# Shaping a minibinder against CpxP

The starting design is a 73-residue minibinder that lays two helices against a largely helical surface of the repressor CpxP from Enterobacterales.

Target sequence: MQQARHEQPPVNVSELETMHRLVTAENFDENAVRAQAEKMANEQIARQVEMAKVRNQMYRLLTPEQQAVFKRETSTTNGAVA

Starting design: MSALDEYERALRNFRRALREYERVVRENADRPGDPRAIAQRRSALSALKGNFRRLTPALDRMQRARAEGMRRL

This is the structural model for those sequences.
């Protein structure tokens, strides 16, 4: 029920609430926990793939000189594009 | 506005800017030396770059909000 008016709600609030219910249940249902964990993991994977596609789309529009800068900036610190 | 909503909006803005850039490239394909066509392409690319730069911070904020929620379980 609780969504404070000033609060930025966390991503996947319903998924976190579901996991909390499963973790605090009197009877531990391992299959349900596994299914919920897989769902949350798959959503994270999908968002990573989405951003990889966006980064590739941007990369493909760059001149060769800009592409060299892109590669240097993304290879030394993390996988994120600056 | 939630962090998820911010990310989704930033993604829509990027996609719109990409479509606009592609339109400008197509529309001006037969005028590569025309100063107006060059300016239009440059302007559309600048807008696209701006929208792209907003995406990474929006994703980072969304993922940090998720991580914080997970720590409270």
């Amino acid at each position: 029920m609780q969504q404070a008016r000033h609060e930025q709600p966390p991503v996947n609030v319903s998924e976190l609430e579901t996991m909390h219910r499963l973790v605090t249940a009197e009877n531990f249902d391992e299959n349900a926990v596994r299914a919920q964990a897989e769902k949350m993991a798959n959503e994270q994977i999908a968002r990573q793939v989405e951003m990889a596609k966006v980064r590739n789309q941007m990369y493909r529009l760059l001149t060769p000189e800009q592409q060299a800068v892109f590669k240097r900036e993304t290879s030394t610190t993390n996988g994120a594009v600056a | 506005m939630s962090a998820l909503d911010e990310y989704e909006r930033a993604l829509r803005n990027f996609r719109r800017a990409l479509r606009e850039y592609e339109r400008v490239v197509r529309e001006n394909a037969d005028r590569p030396g025309d100063p107006r066509a060059i300016a239009q392409r440059r302007s559309a690319l600048s807008a696209l770059k701006g929208n792209f730069r907003r995406l990474t911070p929006a994703l980072d904020r969304m993922q940090r909000a998720r991580a914080e929620g997970m720590r409270r379980l």

On the binder's first helix, Y7, L11 and R15 gather around target E50, while F14, L18 and Y21 meet target V54, Q57 and L61, respectively. On the second, L48, F52, L55 and L59 follow the target from M58 back to M51, and the end of the chain reaches target L16, M19 and H20.

All structures and binding outcomes here are computed estimates, and none has been measured. Each trial is compared with the incumbent, the best design up to that point. Residues belong to the binder unless marked as the target's.

## 1. S2V

S2, in the opening loop, rests against target P9. What happens when it becomes valine?

Predicted binding is about the same, and the starting design stays. V2 finds no lasting partner, while R66 settles against target M40 and nears the like charge of target R47. The contact with target P9 seems dispensable.

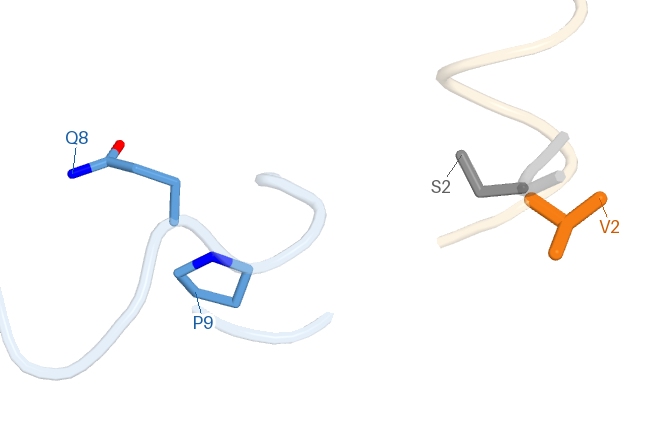
S2V beside target Q8 and P9, with the old side chain gray, the new one orange and target residues blue. Here and below, any dashes link polar atoms that lie close in one sampled model; the text counts only contacts that most of the models share.

## 2. Q63T

Q63, on the second helix, only brushes target Q44 and Q48. How does threonine compare?

The mutation is expected to make little difference and is not kept. T63 still grazes target Q48, Y7 loses its hydrogen bond to target E50, and R66 approaches target R47. So peripheral a side chain probably contributes little in this design.

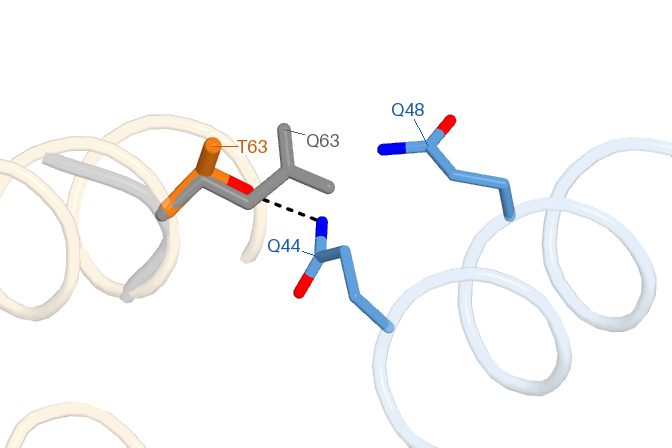
Q63T near target Q44 and Q48, with the old binder laid onto the new pose.

## 3. M62G/Q63N

M62 lies against target V11 and R47, next to the light contacts of Q63. What follows from making them glycine and asparagine?

This variant is predicted to bind worse and is dropped. It has no reliable modelled placement, so its contacts are unknown. Glycine removes a nonpolar side chain and tends to loosen helices, a plausible cause, but the two mutations are not tested separately.

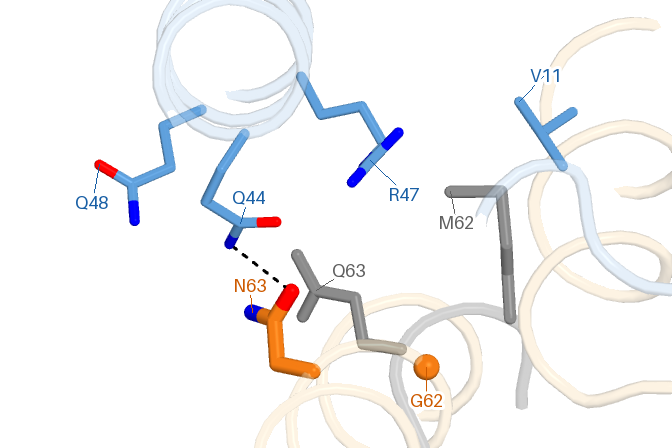
M62G/Q63N with target V11, Q44, R47 and Q48.

## 4. F14A

The ring of F14, on the first helix, covers target V54. What does alanine do here?

It is expected to hurt greatly, and F14 stays. No dependable bound arrangement emerges. A methyl group probably cannot span the gap that the ring fills, leaving a hydrophobic part of the target poorly covered.

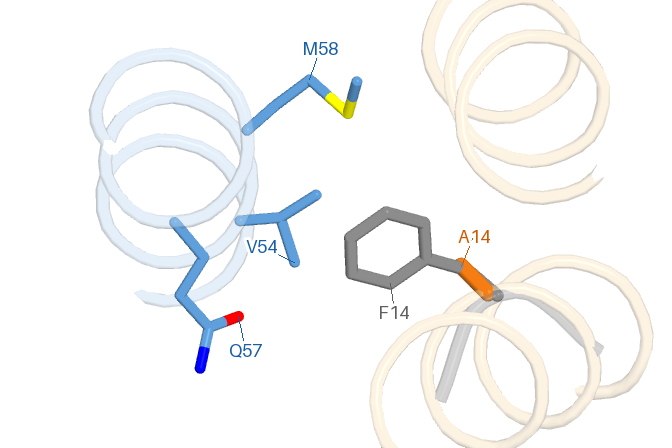
F14A laid onto the earlier design's pose, with target V54, Q57 and M58.

## 5. L48V

L48, on the second helix, touches target M58. How does the shorter, branched valine fare?

The variant is predicted to bind better and becomes the incumbent. V48 contacts both M58 and L61 of the target, and L45 now reaches target L61 too. The smaller side chain may let this end of the helix sit more snugly while keeping the contact nonpolar.

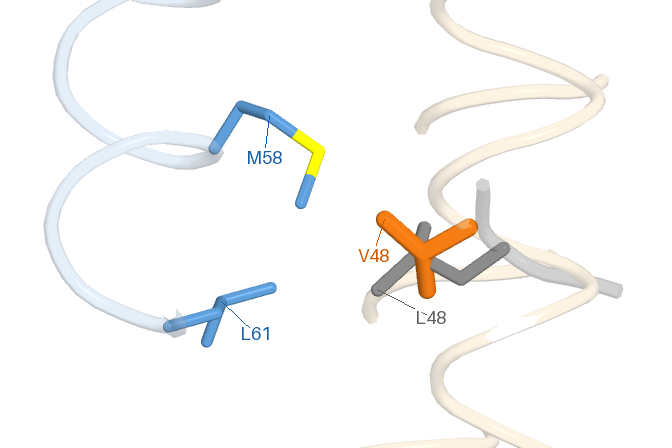
L48V with target M58 and L61.

## 6. R66V

R66, late in the second helix, leans on target N12 and Q44 and hydrogen-bonds to the backbone of target M40. What if valine takes its place?

Predicted binding hardly moves, so R66 is retained. Of those partners, V66 keeps only target N12. The arginine's extra contacts apparently bring little net benefit, perhaps because holding a long, charged side chain in place also has a cost.

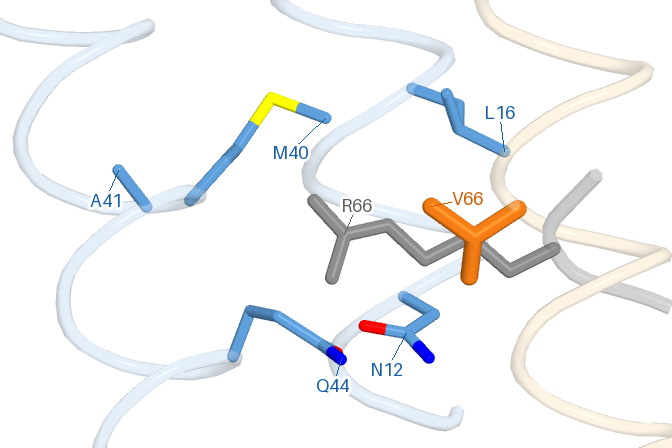
R66V among target N12, L16, M40, A41 and Q44.

## 7. L55V

L55, midway along the second helix, contacts target M51 and V54. What does valine change at this position?

Worse binding is predicted, and the leucine stays. V55 reaches target M51 but not target V54. Y7 also loses its contacts with target E50 and M51, and R66 its hydrogen bond to target M40. The site seems to need leucine's length to bridge both partners.

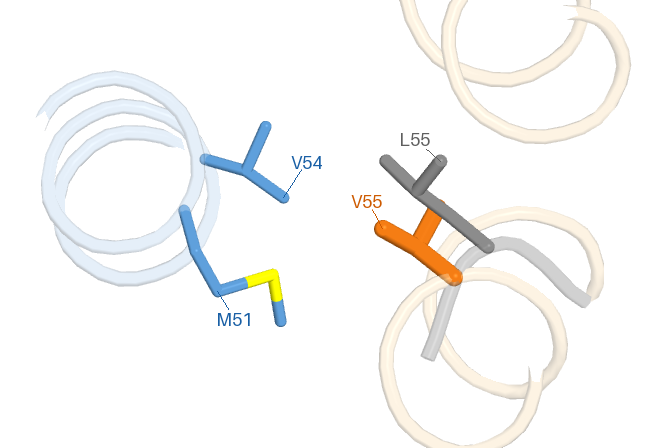
L55V with target M51 and V54.

## 8. V48E

V48 sits against target M58 and L61. How does the design respond to glutamate there?

The mutation is expected to hurt badly, leaving V48 in place. The variant cannot be positioned on the target with confidence. A carboxylate between these nonpolar side chains would probably give up water without gaining a compensating partner.

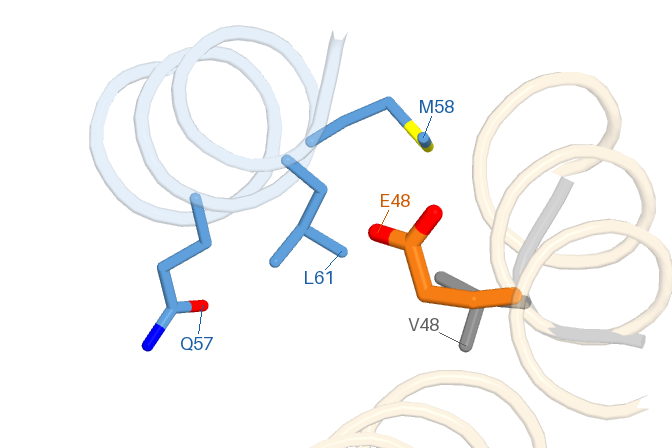
V48E laid onto the earlier design's pose, with target Q57, M58 and L61.

## 9. L4F/D5E

At the start of the first helix, L4 touches target V11 and D5 has no consistent partner. What comes of phenylalanine and glutamate at these positions?

Together they are expected to help, and both join V48 in the incumbent. F4 lies across target P10, N12 and V13, and E5 meets target P10, although R66 moves near the positive target R47. The larger side chains may reach this loop and helix junction more fully, but neither can be credited alone.

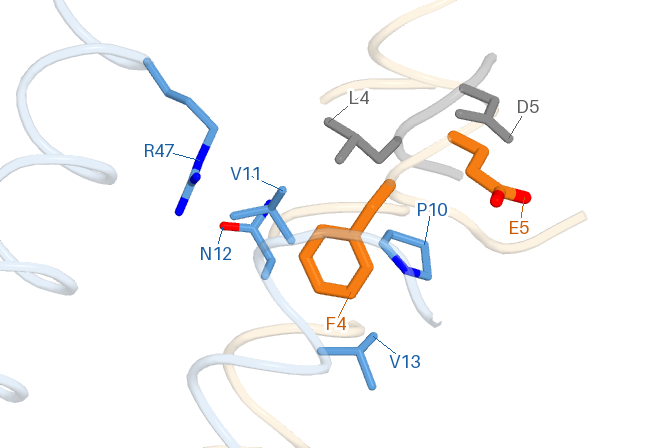
L4F/D5E with target P10, V11, N12, V13 and R47.

## 10. S2Y/F52V

S2 now skims target P10, while F52 nestles among target V54, R55, M58 and F70. What is the effect of tyrosine at 2 with valine at 52?

The pair is predicted to bind far worse and is discarded. There is no trustworthy complex to inspect. Losing a ring that spans so much target surface is a likely explanation, though the tyrosine may share the blame.

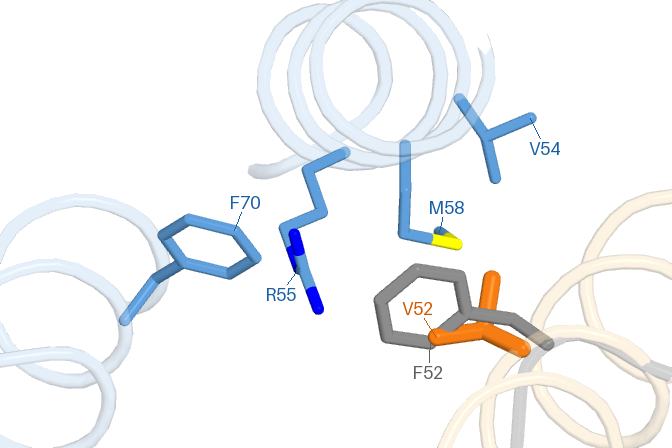
F52V laid onto the earlier design's pose, with target V54, R55, M58 and F70.

## 11. F14L/L73I

F14 contacts target V54, and the terminal L73 contacts target M19 and H20. How do leucine and isoleucine serve in their respective places?

Predicted binding falls steeply, and neither is kept. How the variant would sit is uncertain. As with F14A, the loss of the ring may matter even though the replacement is nonpolar, but an effect of L73I cannot be excluded.

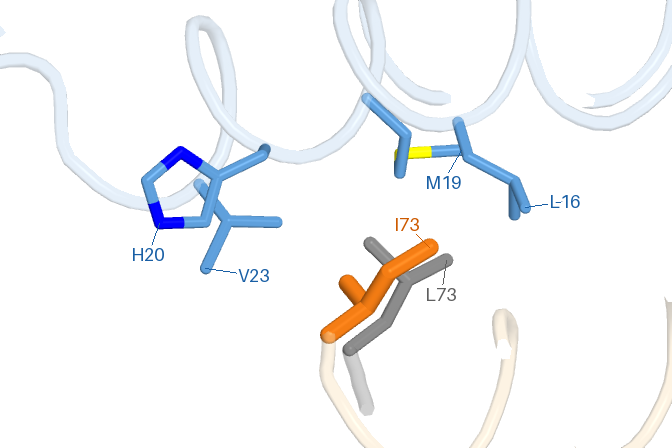
L73I with target L16, M19, H20 and V23.

## 12. L55A

L55 still bridges target M51 and V54. What happens with alanine?

The variant is predicted to bind much worse, so L55 remains. No convincing bound position is found. Leucine, valine and alanine suggest a trend in which the penalty grows as the side chain shrinks, presumably because more space is left unfilled.

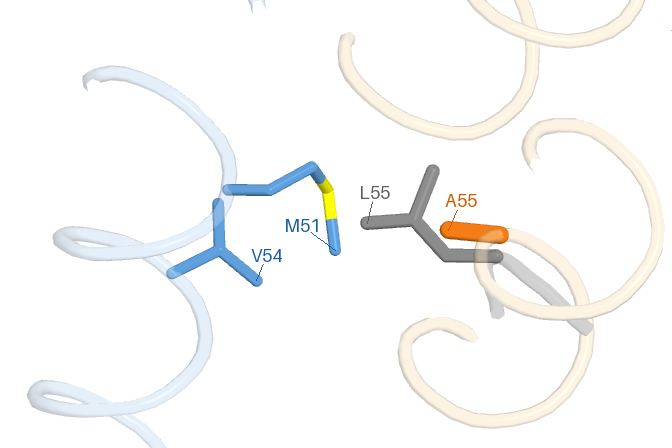
L55A laid onto the earlier design's pose, with target M51 and V54.

## 13. L11K

L11, on the first helix, makes only glancing contact with target E50 and V54. What does lysine bring?

It is expected to hurt severely and is not adopted. The modelled placement is unreliable, and leucine's light contacts do not explain so large a loss. Lysine might have paired with target E50, but perhaps its charge instead intrudes on the nonpolar surroundings of target V54.

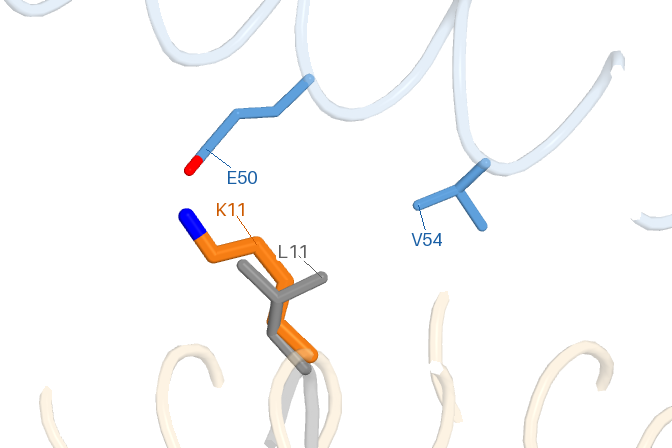
L11K laid onto the earlier design's pose, with target E50 and V54.

## 14. S2A

S2 lies just within reach of target P10. How does alanine, which lacks its hydroxyl, perform?

This design is predicted to bind worse, and serine stays. A2 has no persistent target contact, E5 leaves target P10, and R66 comes away from target Q44. A small shift of the binder may be responsible. Valine also lacks the hydroxyl and is tolerated in the starting design, so the cause is unclear.

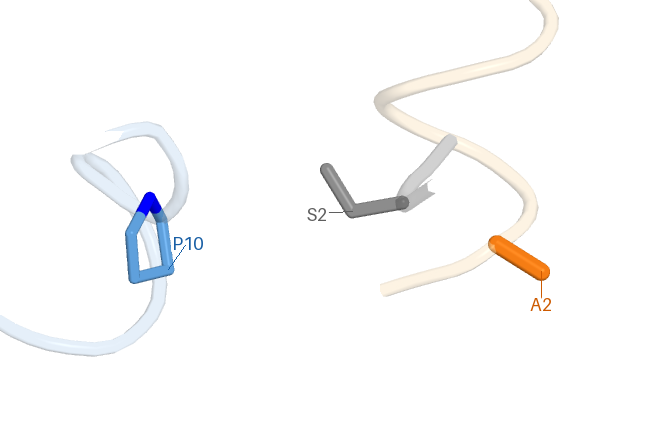
S2A beside target P10.

## 15. L59Y

L59, on the second helix, rests on target M51. What results from tyrosine here?

The mutation is expected to help greatly and enters the incumbent. Y59 keeps the same partner, R66 gains a hydrogen bond to target Q44, and Y7 loses contact with target M51. Aromatic rings often pair well with methionine, which may contribute, though the contacts alone do not account for the size of the gain.

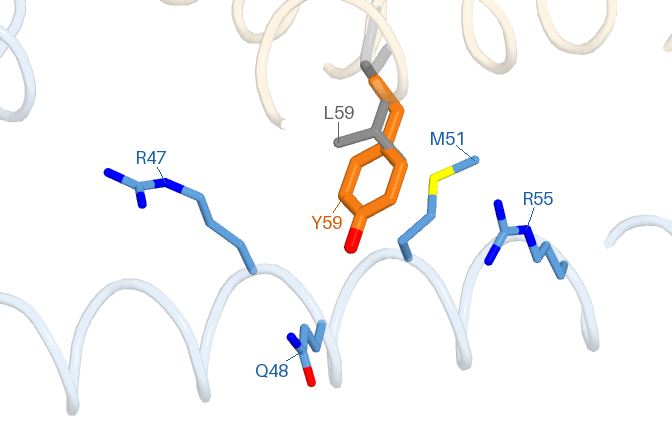
L59Y with target R47, Q48, M51 and R55.

## 16. E5L

In the incumbent, E5 forms a salt bridge with target R5 and lies against target P10. What if it becomes leucine?

No real change in binding is predicted, and E5 is kept. L5 holds on to target P10 without the salt bridge. At target E50, a hydrogen bond from Y7 appears as the salt bridge from R15 goes, and R66 withdraws from target R47. Either these changes offset one another or the charge at position 5 matters little.

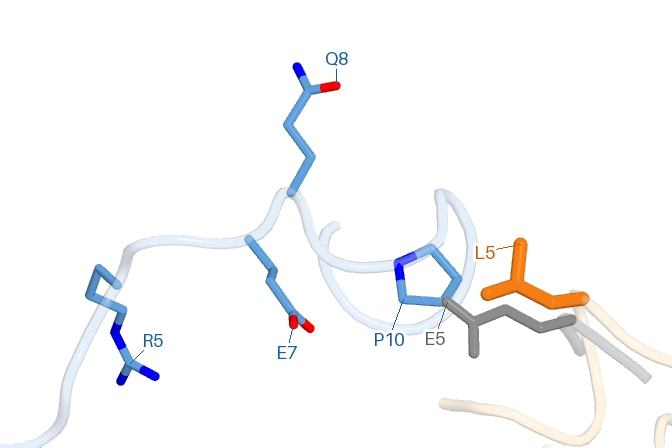
E5L with target R5, E7, Q8 and P10.

## 17. E5W

With E5 still engaging target R5 and P10, how does tryptophan compare?

It is predicted to bind about equally well, and the incumbent stands. W5 spreads over target E7, P9 and P10 but forms no salt bridge. Glutamate, leucine and tryptophan all reach target P10, which suggests a site that accepts quite different chemistries.

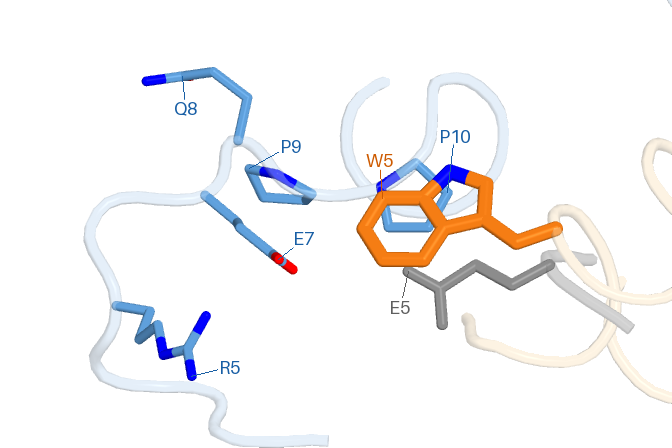
E5W with target R5, E7, Q8, P9 and P10.

## What CpxP wants from a binder

The best design overall carries L4F/D5E/L48V/L59Y. It is predicted to bind far better than the start, and its interface is modelled with confidence.

Final design: MSAFEEYERALRNFRRALREYERVVRENADRPGDPRAIAQRRSALSAVKGNFRRLTPAYDRMQRARAEGMRRL

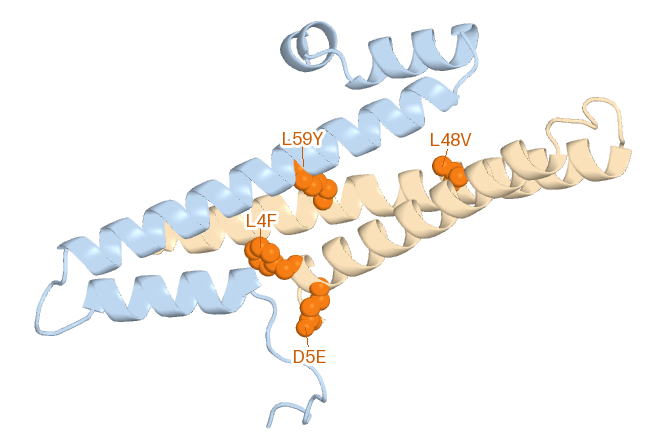
The final complex, with the target pale blue, the binder pale orange and side chains that differ from the start as orange spheres.

The predictions favor closely fitted, largely nonpolar side chains along target M51, V54, M58 and L61. Size matters position by position: phenylalanine at 14, a compact valine at 48, a full-length leucine at 55 and tyrosine at 59. Leucine is favored over lysine at 11, and the ring at 52 also appears important, although it is changed only as part of a pair.

Around target P10 to V13, the predictions favor F4 together with E5, and leucine or tryptophan serves about as well at 5. Polar contacts look more negotiable, since the salt bridge at 5 can go without predicted cost. Positions 63 and 66 also tolerate substitution, though both are tested in designs that lack their final hydrogen bonds to target Q44.

The changes to avoid, by these predictions, are glutamate at 48, lysine at 11 and smaller side chains at 14 or 55. Paired mutations also argue for caution in shrinking 52 or placing glycine at 62, and alanine at 2 is disfavored despite its place at the edge of the interface.